The target was FMN reductase from Armatimonas, possibly a single domain of it.

Target sequence: MRHVTLIATSLDTSSKSQLLARHAATLLAERGIAHTLLDLRDSPELAEPLKQATHVIFAVPIYNYDVNAAAKQVIEDHGDALEGKTVGFLCQAGGQRSYMSILSFANALMLDFRCWIVPRFVYATGNDFDGDTPGENIRHRVAELVDSLLKGTP

Starting minibinder sequence: MSKNERLLEQFFKEIPKEKEEAFGGKKEEILEEAKKNPQFLEVVIENLKQFYEDNGIDEEKVEKKV

All structures and effects on binding reported here were computed, not measured.

Q39Y+V43K ranked far lower than the starting design, the initial baseline. Binder Q39 had lain against target M110 and W116 and hydrogen-bonded to the backbone of C115 and I117, while binder V43 met target M110, I117, P119 and F121. The mutant could not be placed reliably, plausibly because lysine brought charge into a hydrophobic patch and tyrosine could not reproduce the amide's bonds.

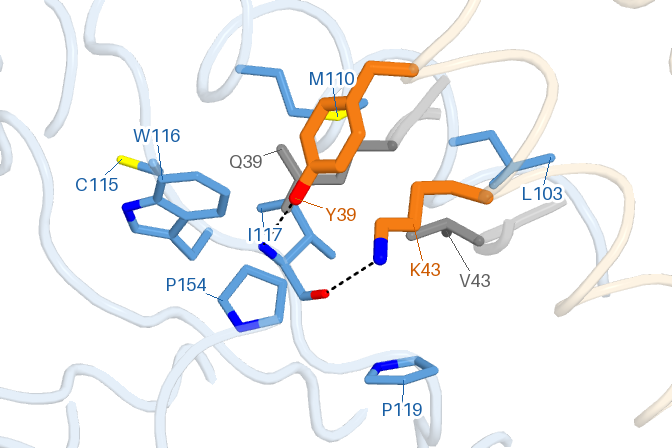
Q39Y+V43K near target M110, W116, I117 and P119, with old side chains gray, new ones orange and target residues blue. Only one of the repeated predictions is pictured each time, with dashes for its possible hydrogen bonds; a bond that most other predictions lack is treated as absent in the text.

Q50G+E59Y left predicted binding unchanged. Glycine gave up the glutamine's hydrogen bonds to target R141 and the F121 backbone, and position 59 made no lasting contact in either form. A new hydrogen bond from binder N47 to target Y123 may have compensated.

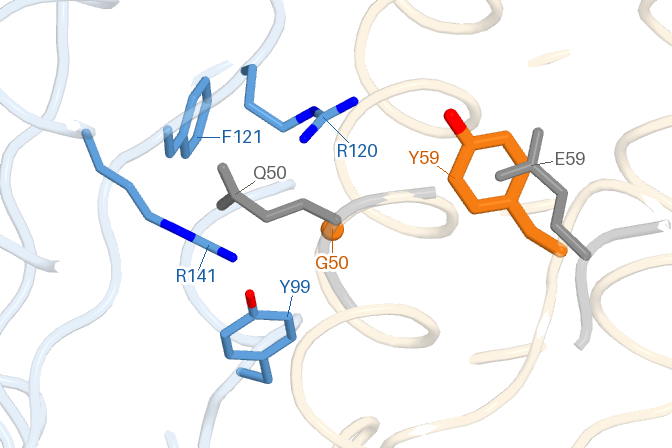
Q50G+E59Y with target Y99, R120, F121 and R141.

E9L+Q50G also ranked level with the baseline. Position 9 stayed off the interface, the backbone of binder G50 hydrogen-bonded to target Y99, and binder N55 bonded to target Q96. The glutamine at 50 thus appeared dispensable.

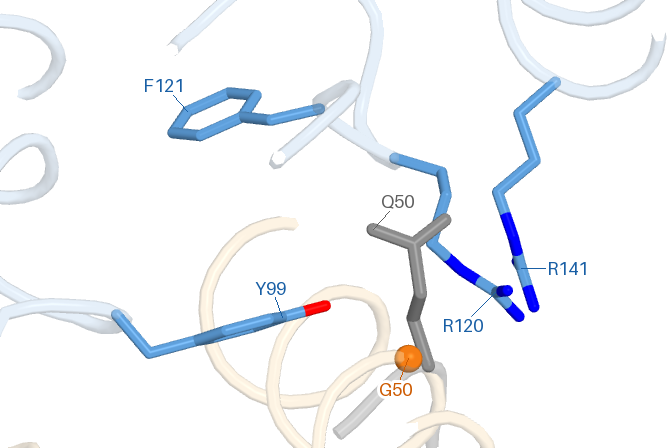
Q50G with target Y99, R120, F121 and R141.

With F23L+E46M, predicted affinity fell. Leucine only grazed target M100, which the larger phenylalanine had pressed against. Methionine lay along target P119 and R120 but could not replace the glutamate's salt bridge to R120, and binder Q50 lost its bond to target R141. Either change could have been responsible.

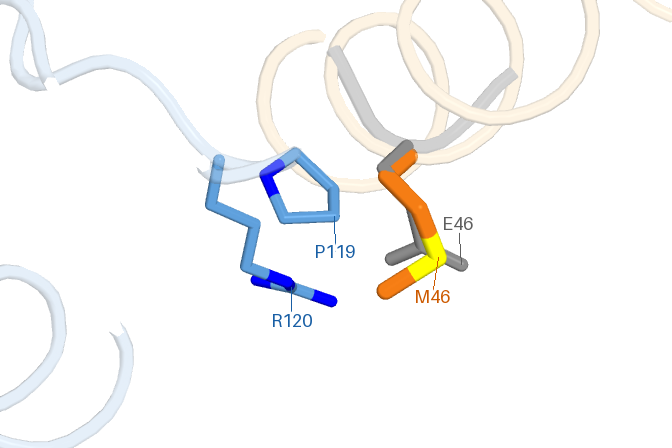
E46M beside target P119 and R120.

Q50G+Y52F ranked higher and became the baseline. Binder G50 again bonded through its backbone to target Y99, while position 52 had no persistent target contact. Binder A22 and K26 gained contacts with target S101, and binder N47 with target L103. Since Q50G had been neutral with other partners, removing the hydroxyl at 52 probably contributed, perhaps by altering how the binder's helices settled.

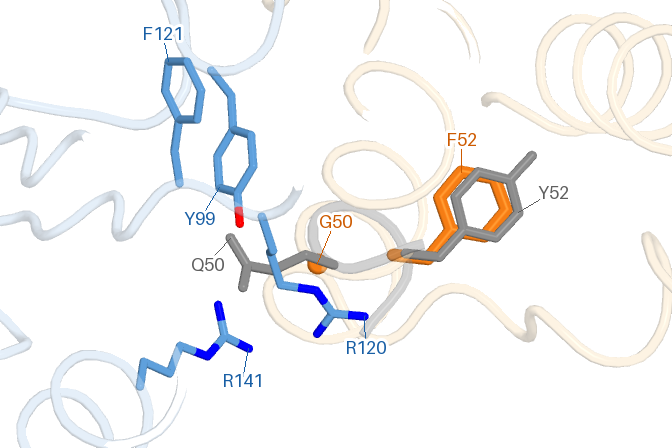
Q50G+Y52F with target Y99, R120, F121 and R141.

Predicted binding was sharply reduced by F40M+N47D. Methionine retained the phenylalanine's contacts with target L103, N107 and M110. Binder N47 had hydrogen-bonded to the backbone of target P119 and F121; aspartate, lacking the amide NH₂, kept the F121 bond and gained one to Y99 but lost P119. Binder A22 also lost backbone bonds to target M100 and S101. Charge beside hydrophobic M100 and F121 may have been costly.

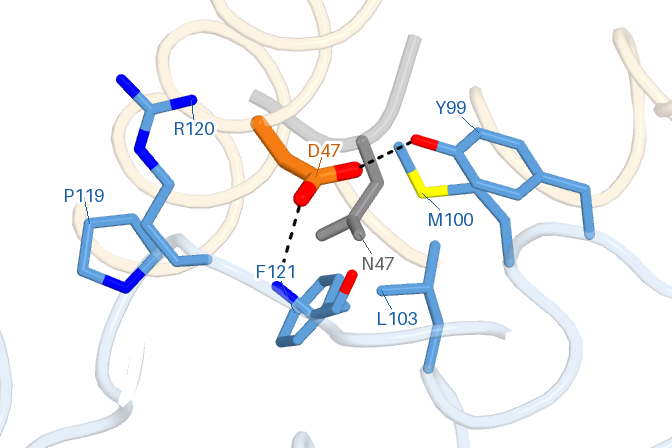
N47D among target Y99, M100, L103, P119 and F121.

V44D+E46D ranked far lower, with no dependable model of the complex. Binder V44 had touched target L103, and binder E46 had formed a salt bridge with target R120. A carboxylate beside leucine was probably unfavorable, and the shorter acid at 46 may have reached the arginine poorly.

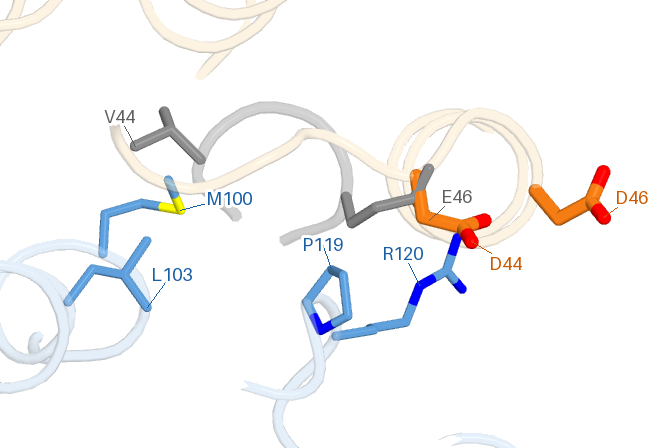
V44D+E46D laid onto the baseline's pose, with target M100, L103, P119 and R120.

K49E+G50E lowered predicted affinity. Binder K49 had only brushed target R120, whereas both new glutamates formed salt bridges with it, and E50 also paired with target R141. However, E50 sat near the like-charged target E144, the glycine's bond to target Y99 disappeared, and binder A22 and K26 lost target S101. These costs apparently outweighed the added ion pairs.

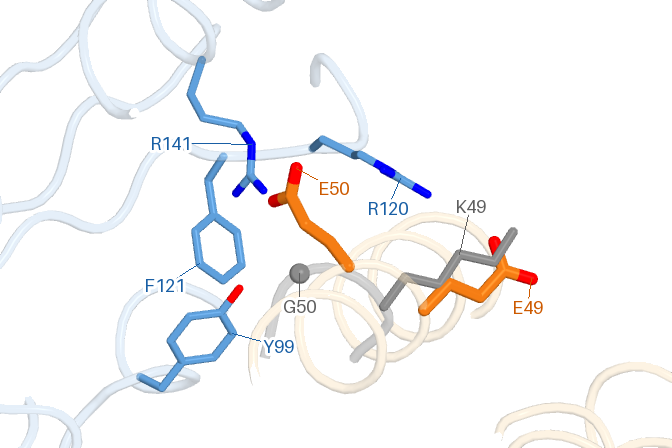
K49E+G50E with target Y99, R120, F121 and R141.

For F40R+G50Q, predicted affinity fell steeply. Arginine touched target N107 and L111, abandoning the phenylalanine's hydrophobic contacts with L103 and M110. The restored glutamine bonded to target Y99 and the F121 backbone, while binder A22 lost its bonds to target M100 and S101. Glutamine had earlier ranked level with glycine, making F40R the likelier cause.

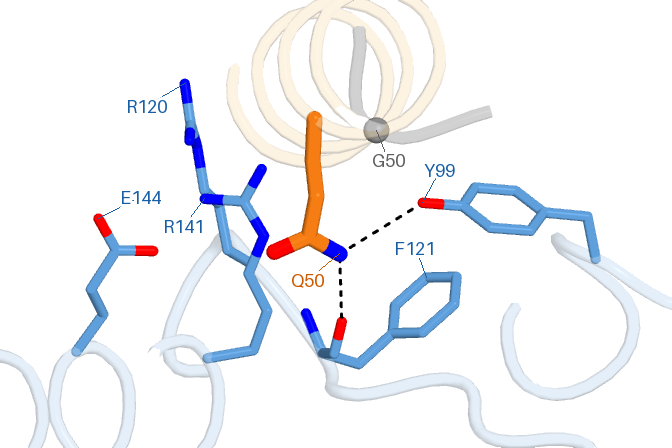
G50Q with target Y99, R120, F121, R141 and E144.

E21H+E46W ranked far below the baseline. Histidine rested against target R97 as glutamate had. Tryptophan still met target P119 and R120, but both the salt bridge and the backbone hydrogen bond to R120 were gone, suggesting that bulk was a poor substitute for charge here.

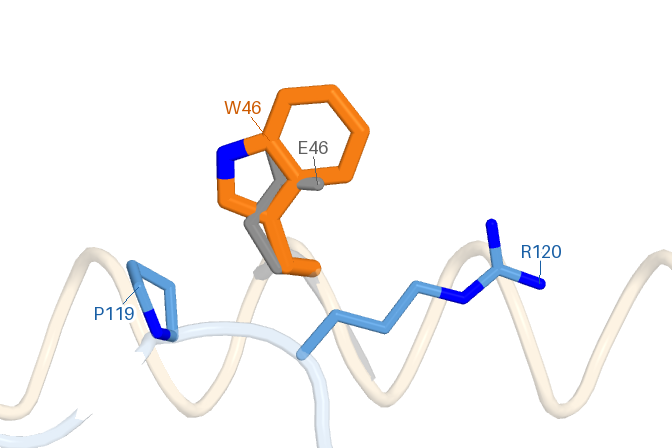
E46W beside target P119 and R120.

F12L+I15L improved predicted binding, and both changes were carried into the baseline. Neither position made steady contact with the target, before or after. Elsewhere, binder A22 and G24 gained backbone-to-backbone hydrogen bonds with target Y99 and R97, respectively, and binder I30 reached target S101. The leucines may have acted indirectly, by repositioning the binder's second helix and the following loop.

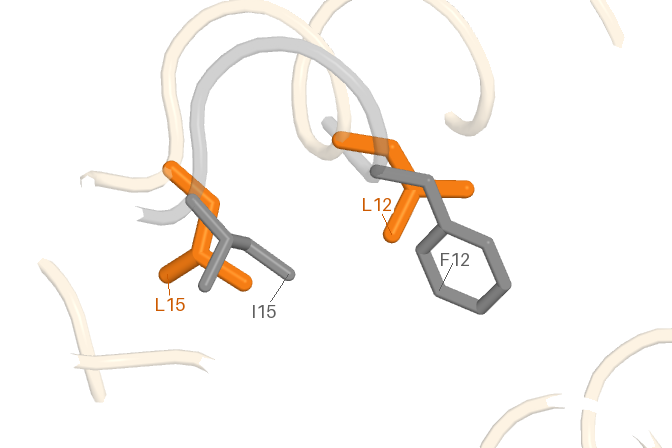
F12L+I15L, with no target residue close enough to be drawn.

V43L+E46N ranked lower. Leucine kept the valine's contacts with target L103, M110, I117 and P119 and added F121. Asparagine preserved the backbone bond to target R120 but not the salt bridge, and binder I30 left target S101. Losing the charge seemed the simpler explanation, though the larger leucine could also have mattered.

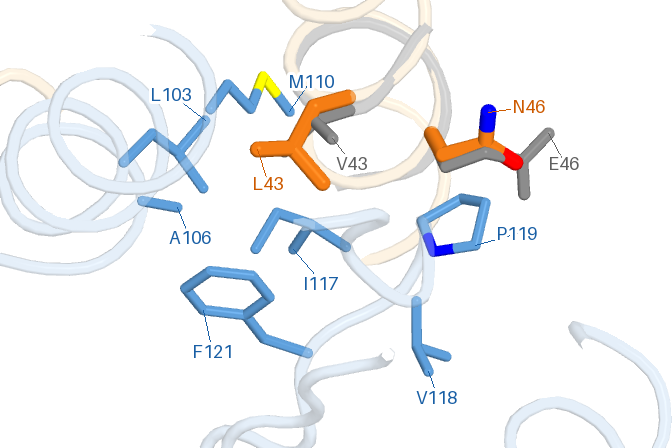
V43L+E46N with target L103, M110, I117, P119 and F121.

Predicted binding was reduced with A22M+F40W. Methionine added side-chain contact with target Y99 and M100 but lost the alanine's backbone bond to Y99. Tryptophan kept the phenylalanine's partners and added target A106. Bonds from binder G24 to target R97 and binder E33 to target N107 disappeared, so the extra bulk may have displaced neighboring polar contacts.

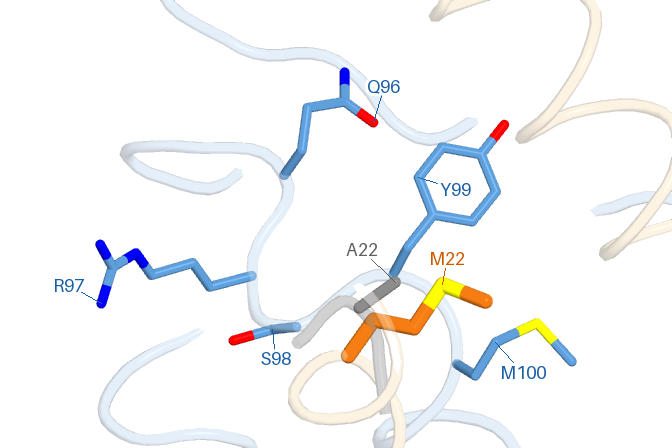
A22M with target Q96, R97, S98, Y99 and M100.

Q39A+N47D caused a large drop in predicted affinity, and no trustworthy binding arrangement emerged. Alanine removed the side chain that had met target M110, W116 and the C115 backbone. Aspartate again replaced the amide that bonded to the backbone of target P119 and F121. Both changes probably weakened the binder's hold on this stretch of main chain.

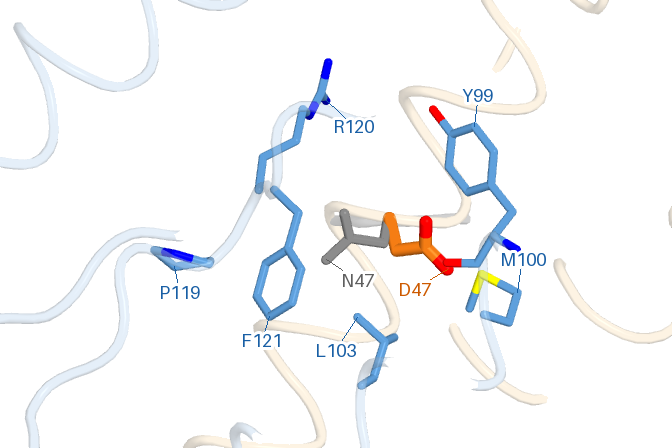
N47D laid onto the baseline's pose, with target M100, L103, P119 and F121.

E21Q+K26R made no appreciable difference to predicted binding. Glutamine exchanged the glutamate's salt bridge with target R97 for a hydrogen bond. Arginine kept the lysine's contact with target S101 and added hydrogen bonds to its backbone and to target S104, possibly offsetting the lost ion pair.

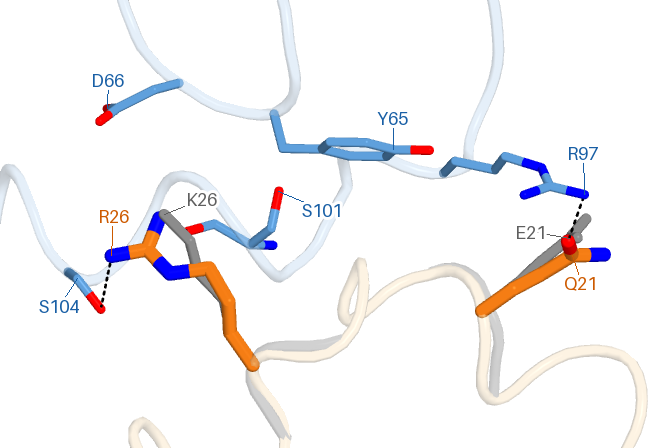
E21Q+K26R with target R97, S101 and S104.

The rank was likewise unchanged for G24D+K26G. Aspartate kept the glycine's backbone bond to target R97, added a salt bridge to it, and contacted target Y65 and S101. Glycine at 26 nearly lost touch with target S101, and binder F40 and V43 lost target M110. Gains and losses apparently balanced.

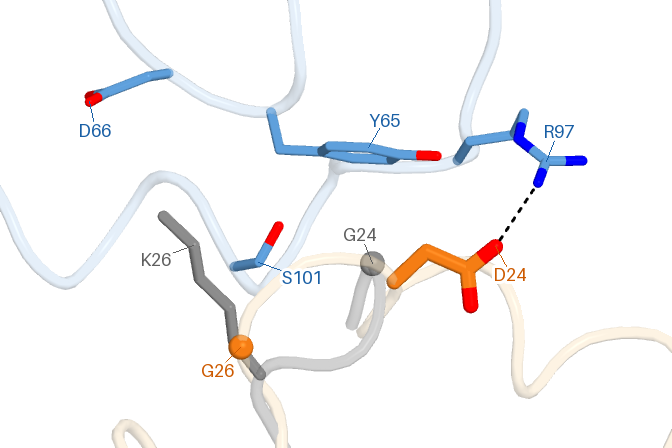
G24D+K26G with target Y65, D66, R97 and S101.

K26R+I30P ranked much lower. Both positions left target S101, arginine turning to target Y65 and proline to target L103. Binder A22 and N37 lost hydrogen bonds to target S101 and N107, respectively. Because K26R had been tolerated alongside E21Q, suspicion fell on the proline, which may have distorted the binder's third helix.

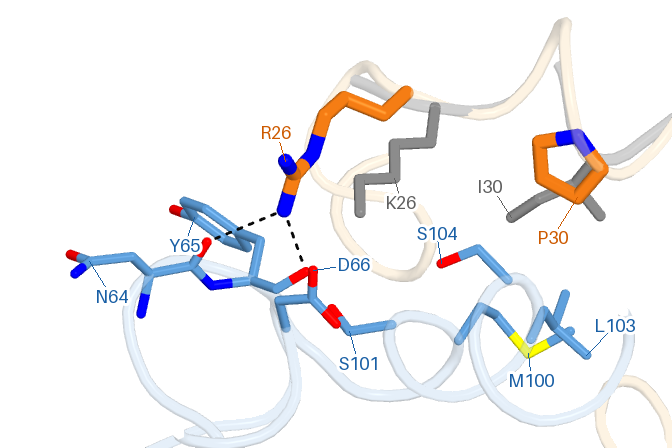
K26R+I30P with target Y65, M100, S101 and L103.

Predicted affinity held steady with E21K+E33K. Lysine at 21 replaced the salt bridge to target R97 with a like-charge approach. Lysine at 33 hydrogen-bonded to target S104 instead of N107, while still touching N107. Binder Q39 and V43 also shed some hydrophobic contacts. The contacts did not explain this tolerance, but neither glutamate appeared essential.

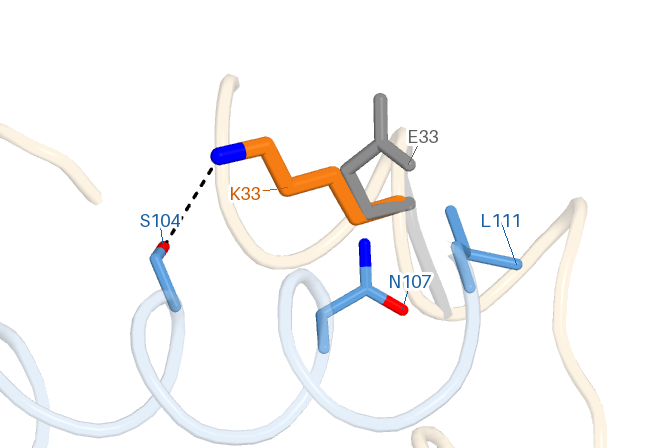
E33K with target S104, N107 and L111.

F23Y+Q39M greatly reduced predicted binding. Tyrosine stayed against target M100, and methionine retained the glutamine's contacts with target M110 and W116 but could not make its hydrogen bond to the C115 backbone. That loss may have been decisive, although a hydroxyl near M100 could also have been unfavorable.

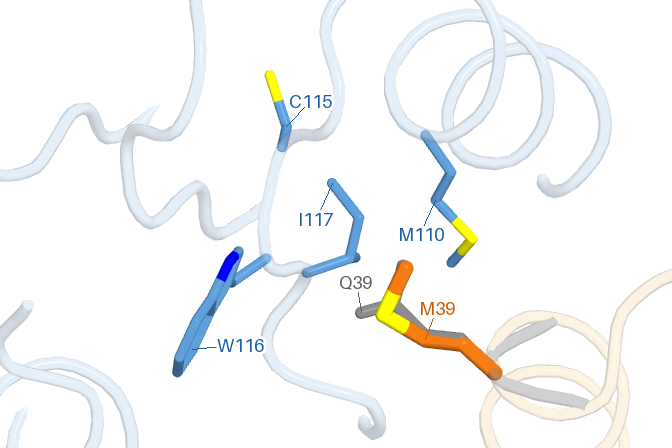
Q39M with target M110, C115, W116 and I117.

The best design overall carried F12L+I15L+Q50G+Y52F. It ranked higher than the starting design, and its interface was predicted with confidence.

Final sequence: MSKNERLLEQFLKELPKEKEEAFGGKKEEILEEAKKNPQFLEVVIENLKGFFEDNGIDEEKVEKKV

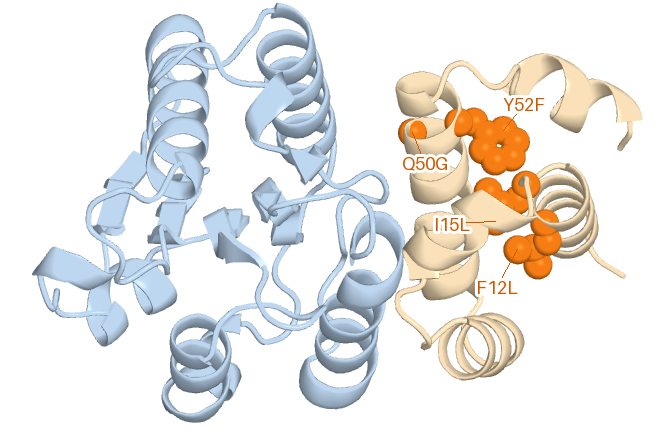
The final complex, with the target pale blue, the binder pale orange and side chains differing from the start as orange spheres.

For this target, the predictions favored an interface carried by the binder's fourth helix. Hydrophobic F40 and V43 covered the target patch formed by L103, M110, I117 and P119, the neutral amides of Q39 and N47 bonded to target backbone, and E46 paired with target R120. Every mutant altering one of these five binder positions ranked lower, although changes always came in pairs, leaving individual effects inferred. The binder's E53 and D54, never varied, supplied further salt bridges at target R120 and R141.

The predictions also favored a small residue at binder position 22, phenylalanine at 23 against target M100, and glycine at 50 together with phenylalanine at 52. Leucines at 12 and 15 were preferred despite lying off the interface, while binder positions 21, 24, 26 and 33 accepted some changes of size or charge. The modelled results argued against charge at 40, 43, 44 or 47, losing the amide at 39 or the glutamate at 46, crowding 49 and 50 with acids, and proline at 30.